Q: The target is an OmpR/PhoB-type domain-containing protein from Acidobacteriota, possibly just one domain of it, with this sequence: MPKSYSFGDFTIDLDRGCLVRAGEEVKLRPKVYEALKYLIENNNRLVSKEELIRAIWPASFVTDDSLVQCLVEVRRALGDEAQRCIKTVPRRGYMFIAEVNRVSLPRFDETSPVTLLSRSNQRSYRLP

The starting design is a 72-residue minibinder: PPRSRAEIIELAREIGEALVEQDDGLSERQKRRYRREYERFLRENEGLSEEELQRAAVRFWREFERRHAAAQ

Which site is in question?

A: It spans the target's N43 to L46 loop, helical Q83 and R84, and the strands and loops from I86 to I97, mixing hydrophobic and basic side chains. All structures and effects on binding here are a model's predictions, presumably sensible but not measured. The starting design is our first template, the best design so far, and the model cannot place it reliably on the target.

Q: How does it fare with Q22R in binder helix 1 and R55E in helix 3?

A: Neither original residue has a known partner. The variant is a poorer predicted binder and still has no reliable placement, so contacts cannot explain the result.

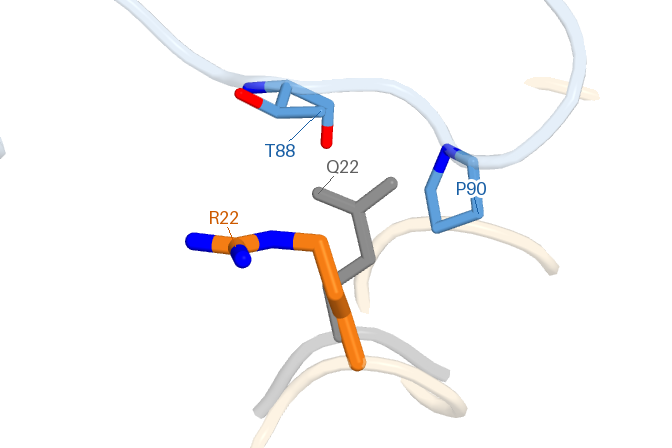
Q22R near target T88 and P90, with the old binder overlaid on the new position; old side chains are gray, new ones orange and target residues blue. Here and below, any dashes link polar atoms that lie close in one sampled model; the text counts only contacts that most of the models share.

Q: What about Q22L with Q54R, in the same two helices?

A: Replacing these glutamines, whose partners are unknown, is predicted to diminish binding. The docking remains too uncertain to say why.

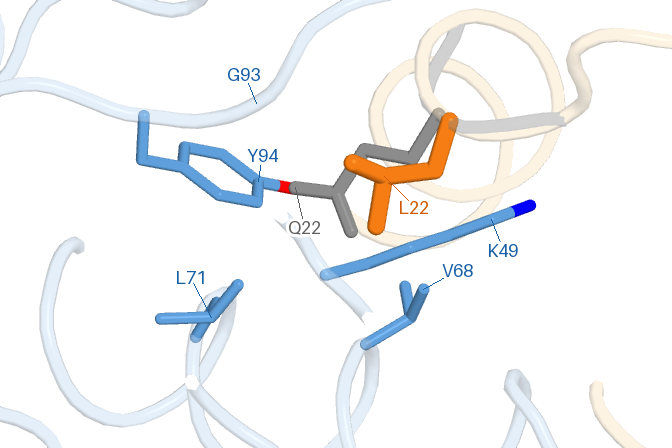
Q22L near target K49, V68, L71, G93 and Y94, with the old binder overlaid.

Q: And L19Q in helix 1 with R62L in helix 3?

A: Again there are no dependable contacts to start from. The pair is predicted to be deleterious, and no clear interface emerges.

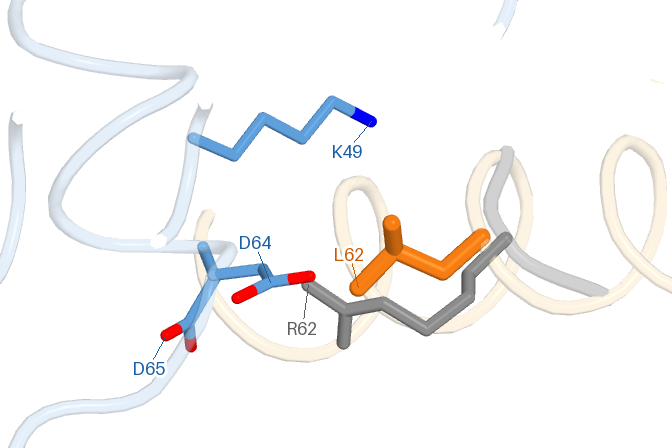
R62L near target K49, D64 and D65, with the old binder overlaid.

Q: What happens with R5Q in helix 1 and R62H?

A: Neither arginine has an established partner. This variant is a far better predicted binder and becomes the template. It settles on the site, with H62 hydrogen-bonding to the backbone of target I97, while Q5 makes no consistent contact. Shedding positive charge may ease the approach to a basic surface, though neither mutation can be credited alone.

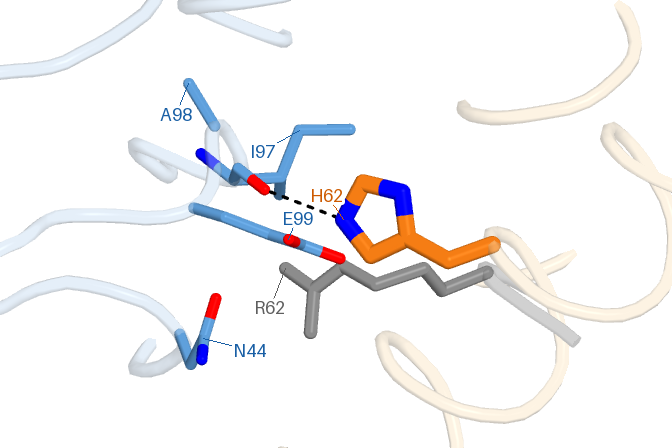
R62H with target N44, I97, A98 and E99.

Q: What do E14K, D23W and H62E do to that template?

A: E14, in helix 1, forms a salt bridge with target R92, loop residue D23 grazes target Q83, and H62 has its backbone bond. The combination is predicted to be highly damaging, and the defined docking disappears. A lysine facing R92 plausibly turns attraction into repulsion, but the other mutations may contribute.

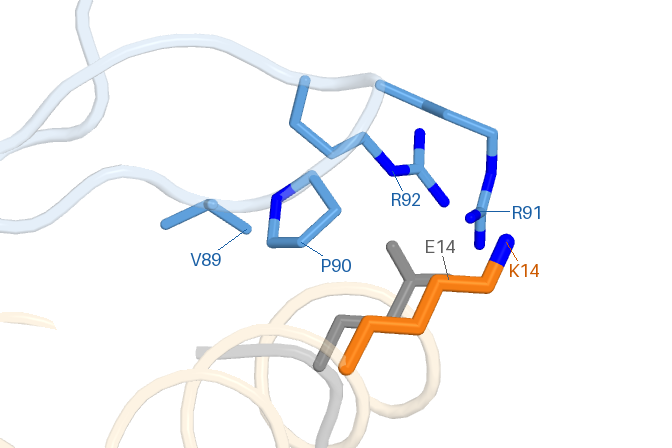
E14K overlaid on the template's complex, with target V89, P90, R91 and R92.

Q: How about R3Q, Q54N and R55M?

A: R3, in the binder's opening loop, lies near the like-charged target R92. Q54 rests against target R45 and M95 and hydrogen-bonds to the L46 backbone, while R55 brushes target N44. The set is predicted to diminish binding sharply, leaving no trustworthy placement. Asparagine may be too short to reach L46, outweighing any relief from repulsion.

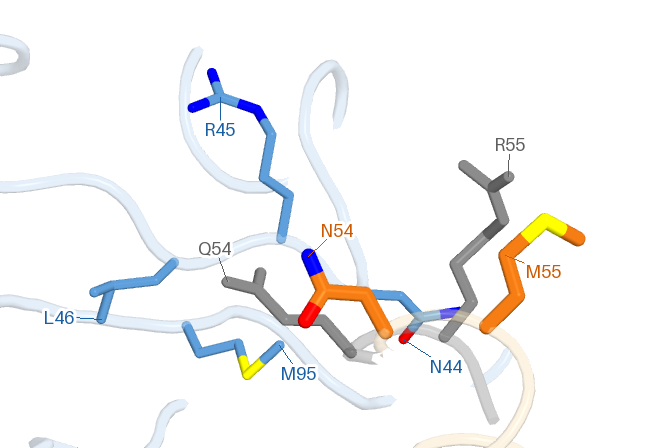
Q54N and R55M overlaid on the template's complex, with target N44, R45, L46 and M95.

Q: And L11K, E14D and Q54Y together?

A: L11, in helix 1, lies against target L46 and R92, E14 pairs with R92, and Q54 bonds to the L46 backbone. This is a much poorer predicted binder, with no settled position. Each mutation could be responsible: lysine brings positive charge toward R92, aspartate shortens the acid's reach, and tyrosine replaces a slim amide with a bulky ring.

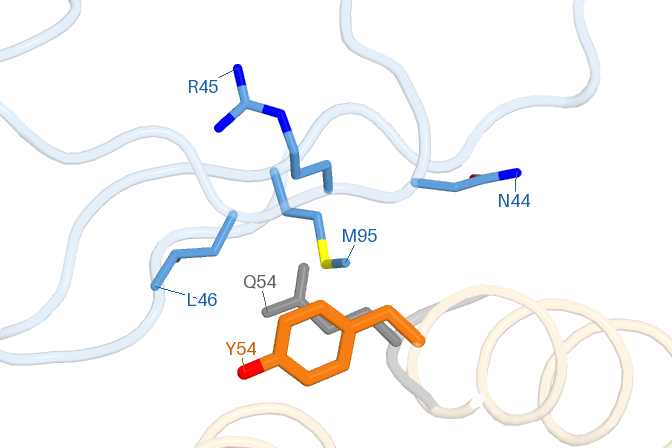
Q54Y overlaid on the template's complex, with target N44, R45, L46 and M95.

Q: What comes of L19N, Q22L and R55K?

A: L19 nestles against target K87 and I97. Q22 also leans on K87, and hydrogen-bonds to target Q83 through its own backbone and to the backbone of T88. R55 only skims N44. The variant is predicted to be strongly deleterious and no longer docks convincingly. Making a hydrophobic contact polar and a polar contact hydrophobic probably mismatches both.

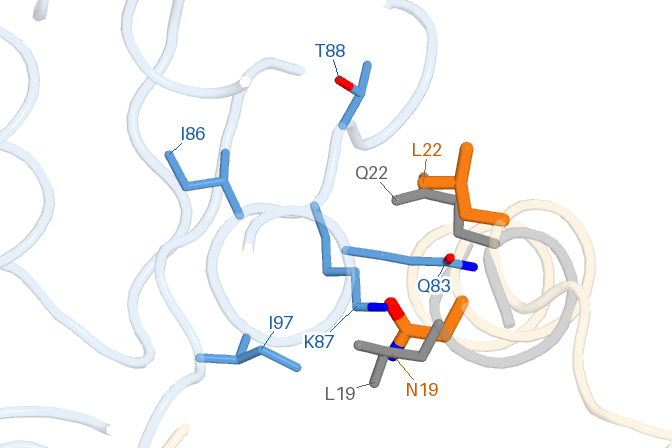
Q22L and L19N overlaid on the template's complex, with target Q83, I86, K87, T88 and I97.

Q: What if E14Q is paired with L19R?

A: These residues supply the salt bridge to target R92 and the packing against K87 and I97. Predicted binding falls steeply, and the placement becomes uncertain. Removing an acid and adding a base likely suits this positive surface poorly.

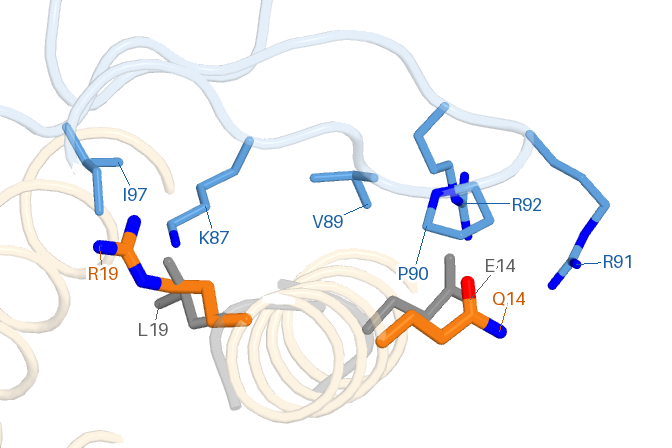
L19R and E14Q overlaid on the template's complex, with target K87, V89, P90, R91, R92 and I97.

Q: How do D23G and R55D fare?

A: D23 and R55 make only glancing contact, with target Q83 and N44 respectively. The pair is predicted to be severely damaging, with no reliable docking left. Such light contacts do not explain this, although glycine might loosen the binder's loop and aspartate is a poor helix former.

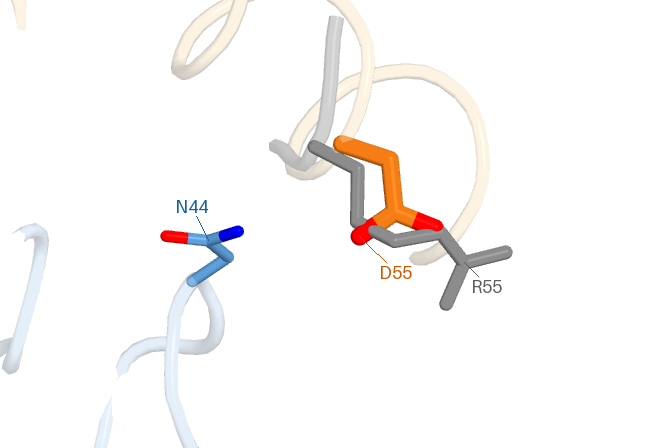
R55D overlaid on the template's complex, with target N44.

Q: And E14L with H62K?

A: E14 pairs with target R92, and H62 bonds to the I97 backbone. This is a poorer predicted binder, though it stays docked. L14 lies against R92, and K62 retains the backbone bond. Elsewhere, binder Q22 loses its bond to Q83, V58 leaves target M95, and R3 moves away from R92. The salt bridge thus seems dispensable for docking, but its loss may contribute to the decline.

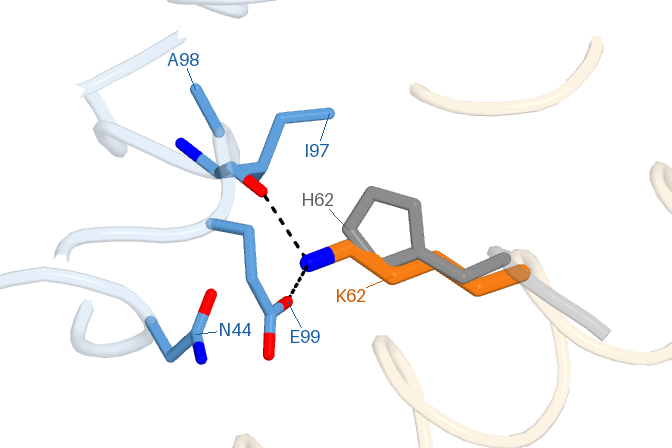
H62K with target N44, I97, A98 and E99.

Q: What does V20A do alone?

A: V20, in helix 1, has no consistent contact with the target. The mutation is predicted to be beneficial and joins the template. A20 makes no steady contact either, but the backbone of binder Q22 gains a hydrogen bond to target K87, while Q54 and V58 come away from M95. The effect looks indirect: alanine favors helices and may let this one seat differently.

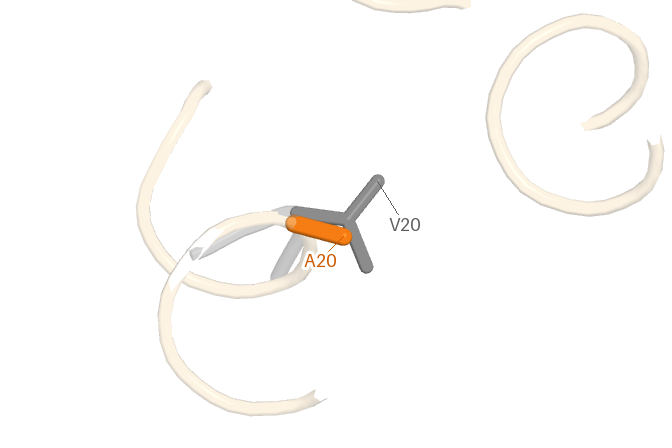
V20A, with no target residue close enough to draw.

Q: What about L19W on this template?

A: L19 sits against target K87 and I97. Tryptophan is predicted to be very damaging, and the model can no longer position the binder. The large ring probably does not fit the space.

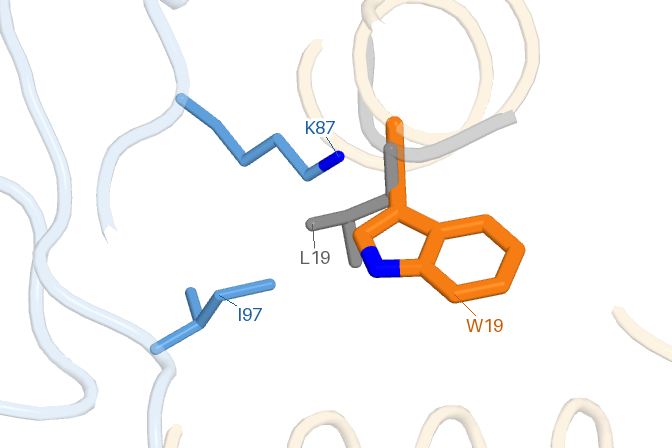
L19W overlaid on the template's complex, with target K87 and I97.

Q: And L19M?

A: The same K87 and I97 contacts are at stake. The variant is a far poorer predicted binder, without a dependable placement. Methionine is similar in size, so this template may rely on leucine's branched shape to reach both partners.

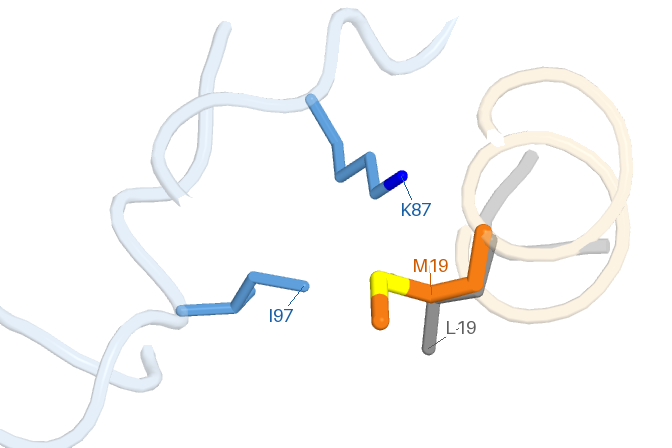
L19M overlaid on the template's complex, with target K87 and I97.

Q: What follows from D23S in the loop, with W61Y and A70E in helix 3?

A: D23 grazes target Q83 and K87, W61 just reaches I97, and A70 has no steady partner. The trio is predicted to boost binding and is carried forward. Y61 now rests against I97, as does binder H62, while S23 only brushes K87 and E70 stays free. The smaller ring may allow closer packing, though its share cannot be separated from the others.

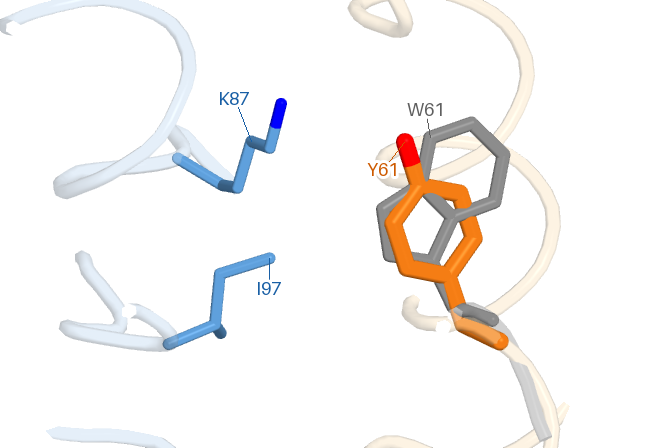
W61Y with target K87 and I97.

Q: How does Q22V fare?

A: Q22 leans on target K87, bonds through its own backbone to Q83 and K87, and bonds to the T88 backbone. The mutation is predicted to be deleterious. V22 keeps no consistent contact, presumably because valine is short and lacks the amide that reaches the target's strand.

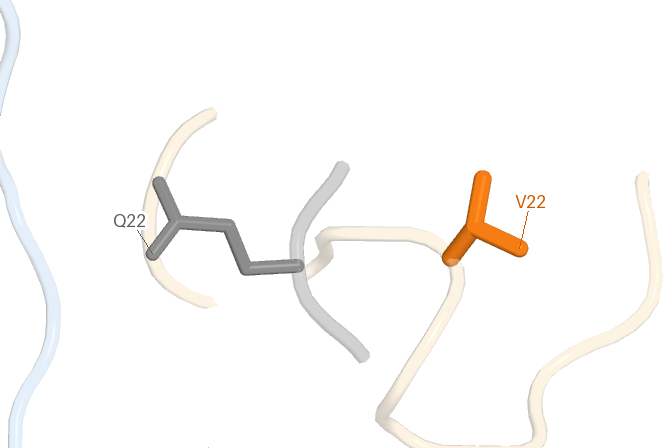
Q22V with the old binder overlaid and no target residue close enough to draw.

Q: What does L19M do in the current template?

A: L19 still touches target K87 and I97. This time the mutation is predicted to be neutral, and the template keeps leucine. M19 contacts K87 but not I97, and binder E51 loses contact with target R45. Perhaps Y61 and H62 now cover I97 well enough to compensate, which would explain why one mutation fares so differently in two backgrounds.

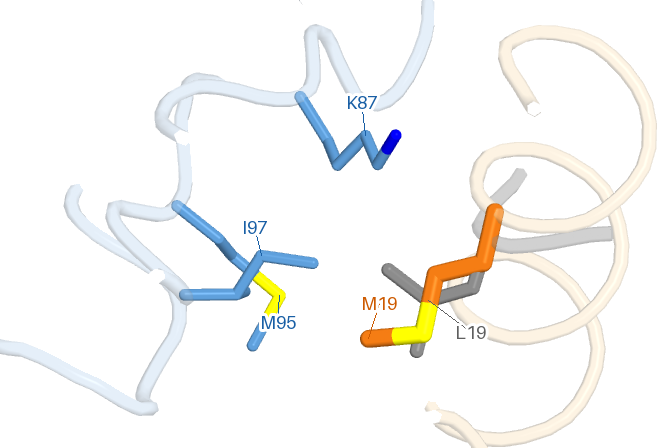
L19M with target K87, M95 and I97.

Q: And G25R in the loop with R55Q?

A: G25 has no steady partner, while R55 by now hydrogen-bonds to the backbone of target N43 and lies along N44. The pair is predicted to diminish binding. R25 presses against the like-charged target R84, Q55 merely skims N44, and binder E51 leaves R45. Repulsion and the lost hydrogen bond are both plausible causes.

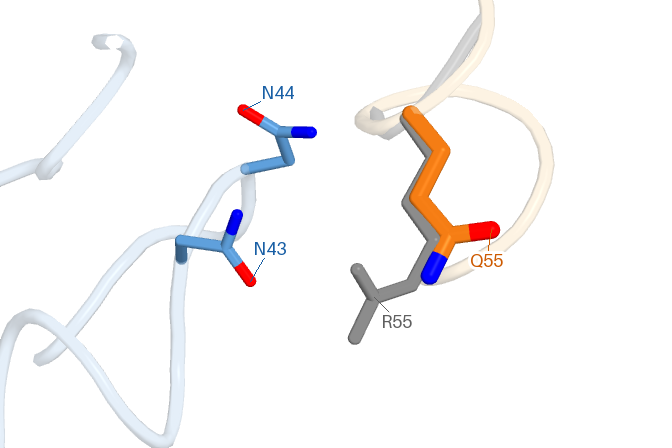
R55Q with target N43 and N44.

Q: Which design is best overall?

A: The template carrying R5Q, V20A, D23S, W61Y, R62H and A70E is a far better predicted binder than the start, with a confidently modelled interface. Its sequence is: PPRSQAEIIELAREIGEALAEQSDGLSERQKRRYRREYERFLRENEGLSEEELQRAAVRFYHEFERRHAEAQ

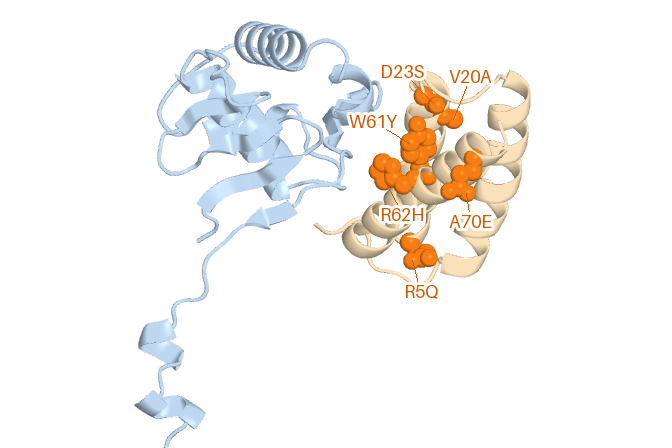
The final complex, with the target pale blue, the binder pale orange and side chains that differ from the start as orange spheres.

Q: What does this target want from a binder?

A: The predictions favor a hydrophobic face on binder helix 1: L11 against target L46 and R92, I15 against V89 and M95, A18 against V89, and L19 against K87 and I97. Around it, they favor acids facing the target's arginines, E14 at R92 and D24 at R84, and glutamine at binder position 22 to reach the T88 backbone.

On helix 3, they favor long polar side chains along the target's loop, with E51 against R45, Q54 bonding to the L46 backbone and R55 to that of N43. Binder V58, Y61 and H62 gather around target I97, the histidine also bonding to its backbone. Away from the interface, alanine is preferred to valine at binder position 20.

They disfavor tryptophan at binder position 19, where even methionine is tolerated only in the later template, and valine at 22. Polar residues at 11 or 19 and new positive charge near target R84, K87 or R92 also look best avoided, though that evidence comes from combined mutations.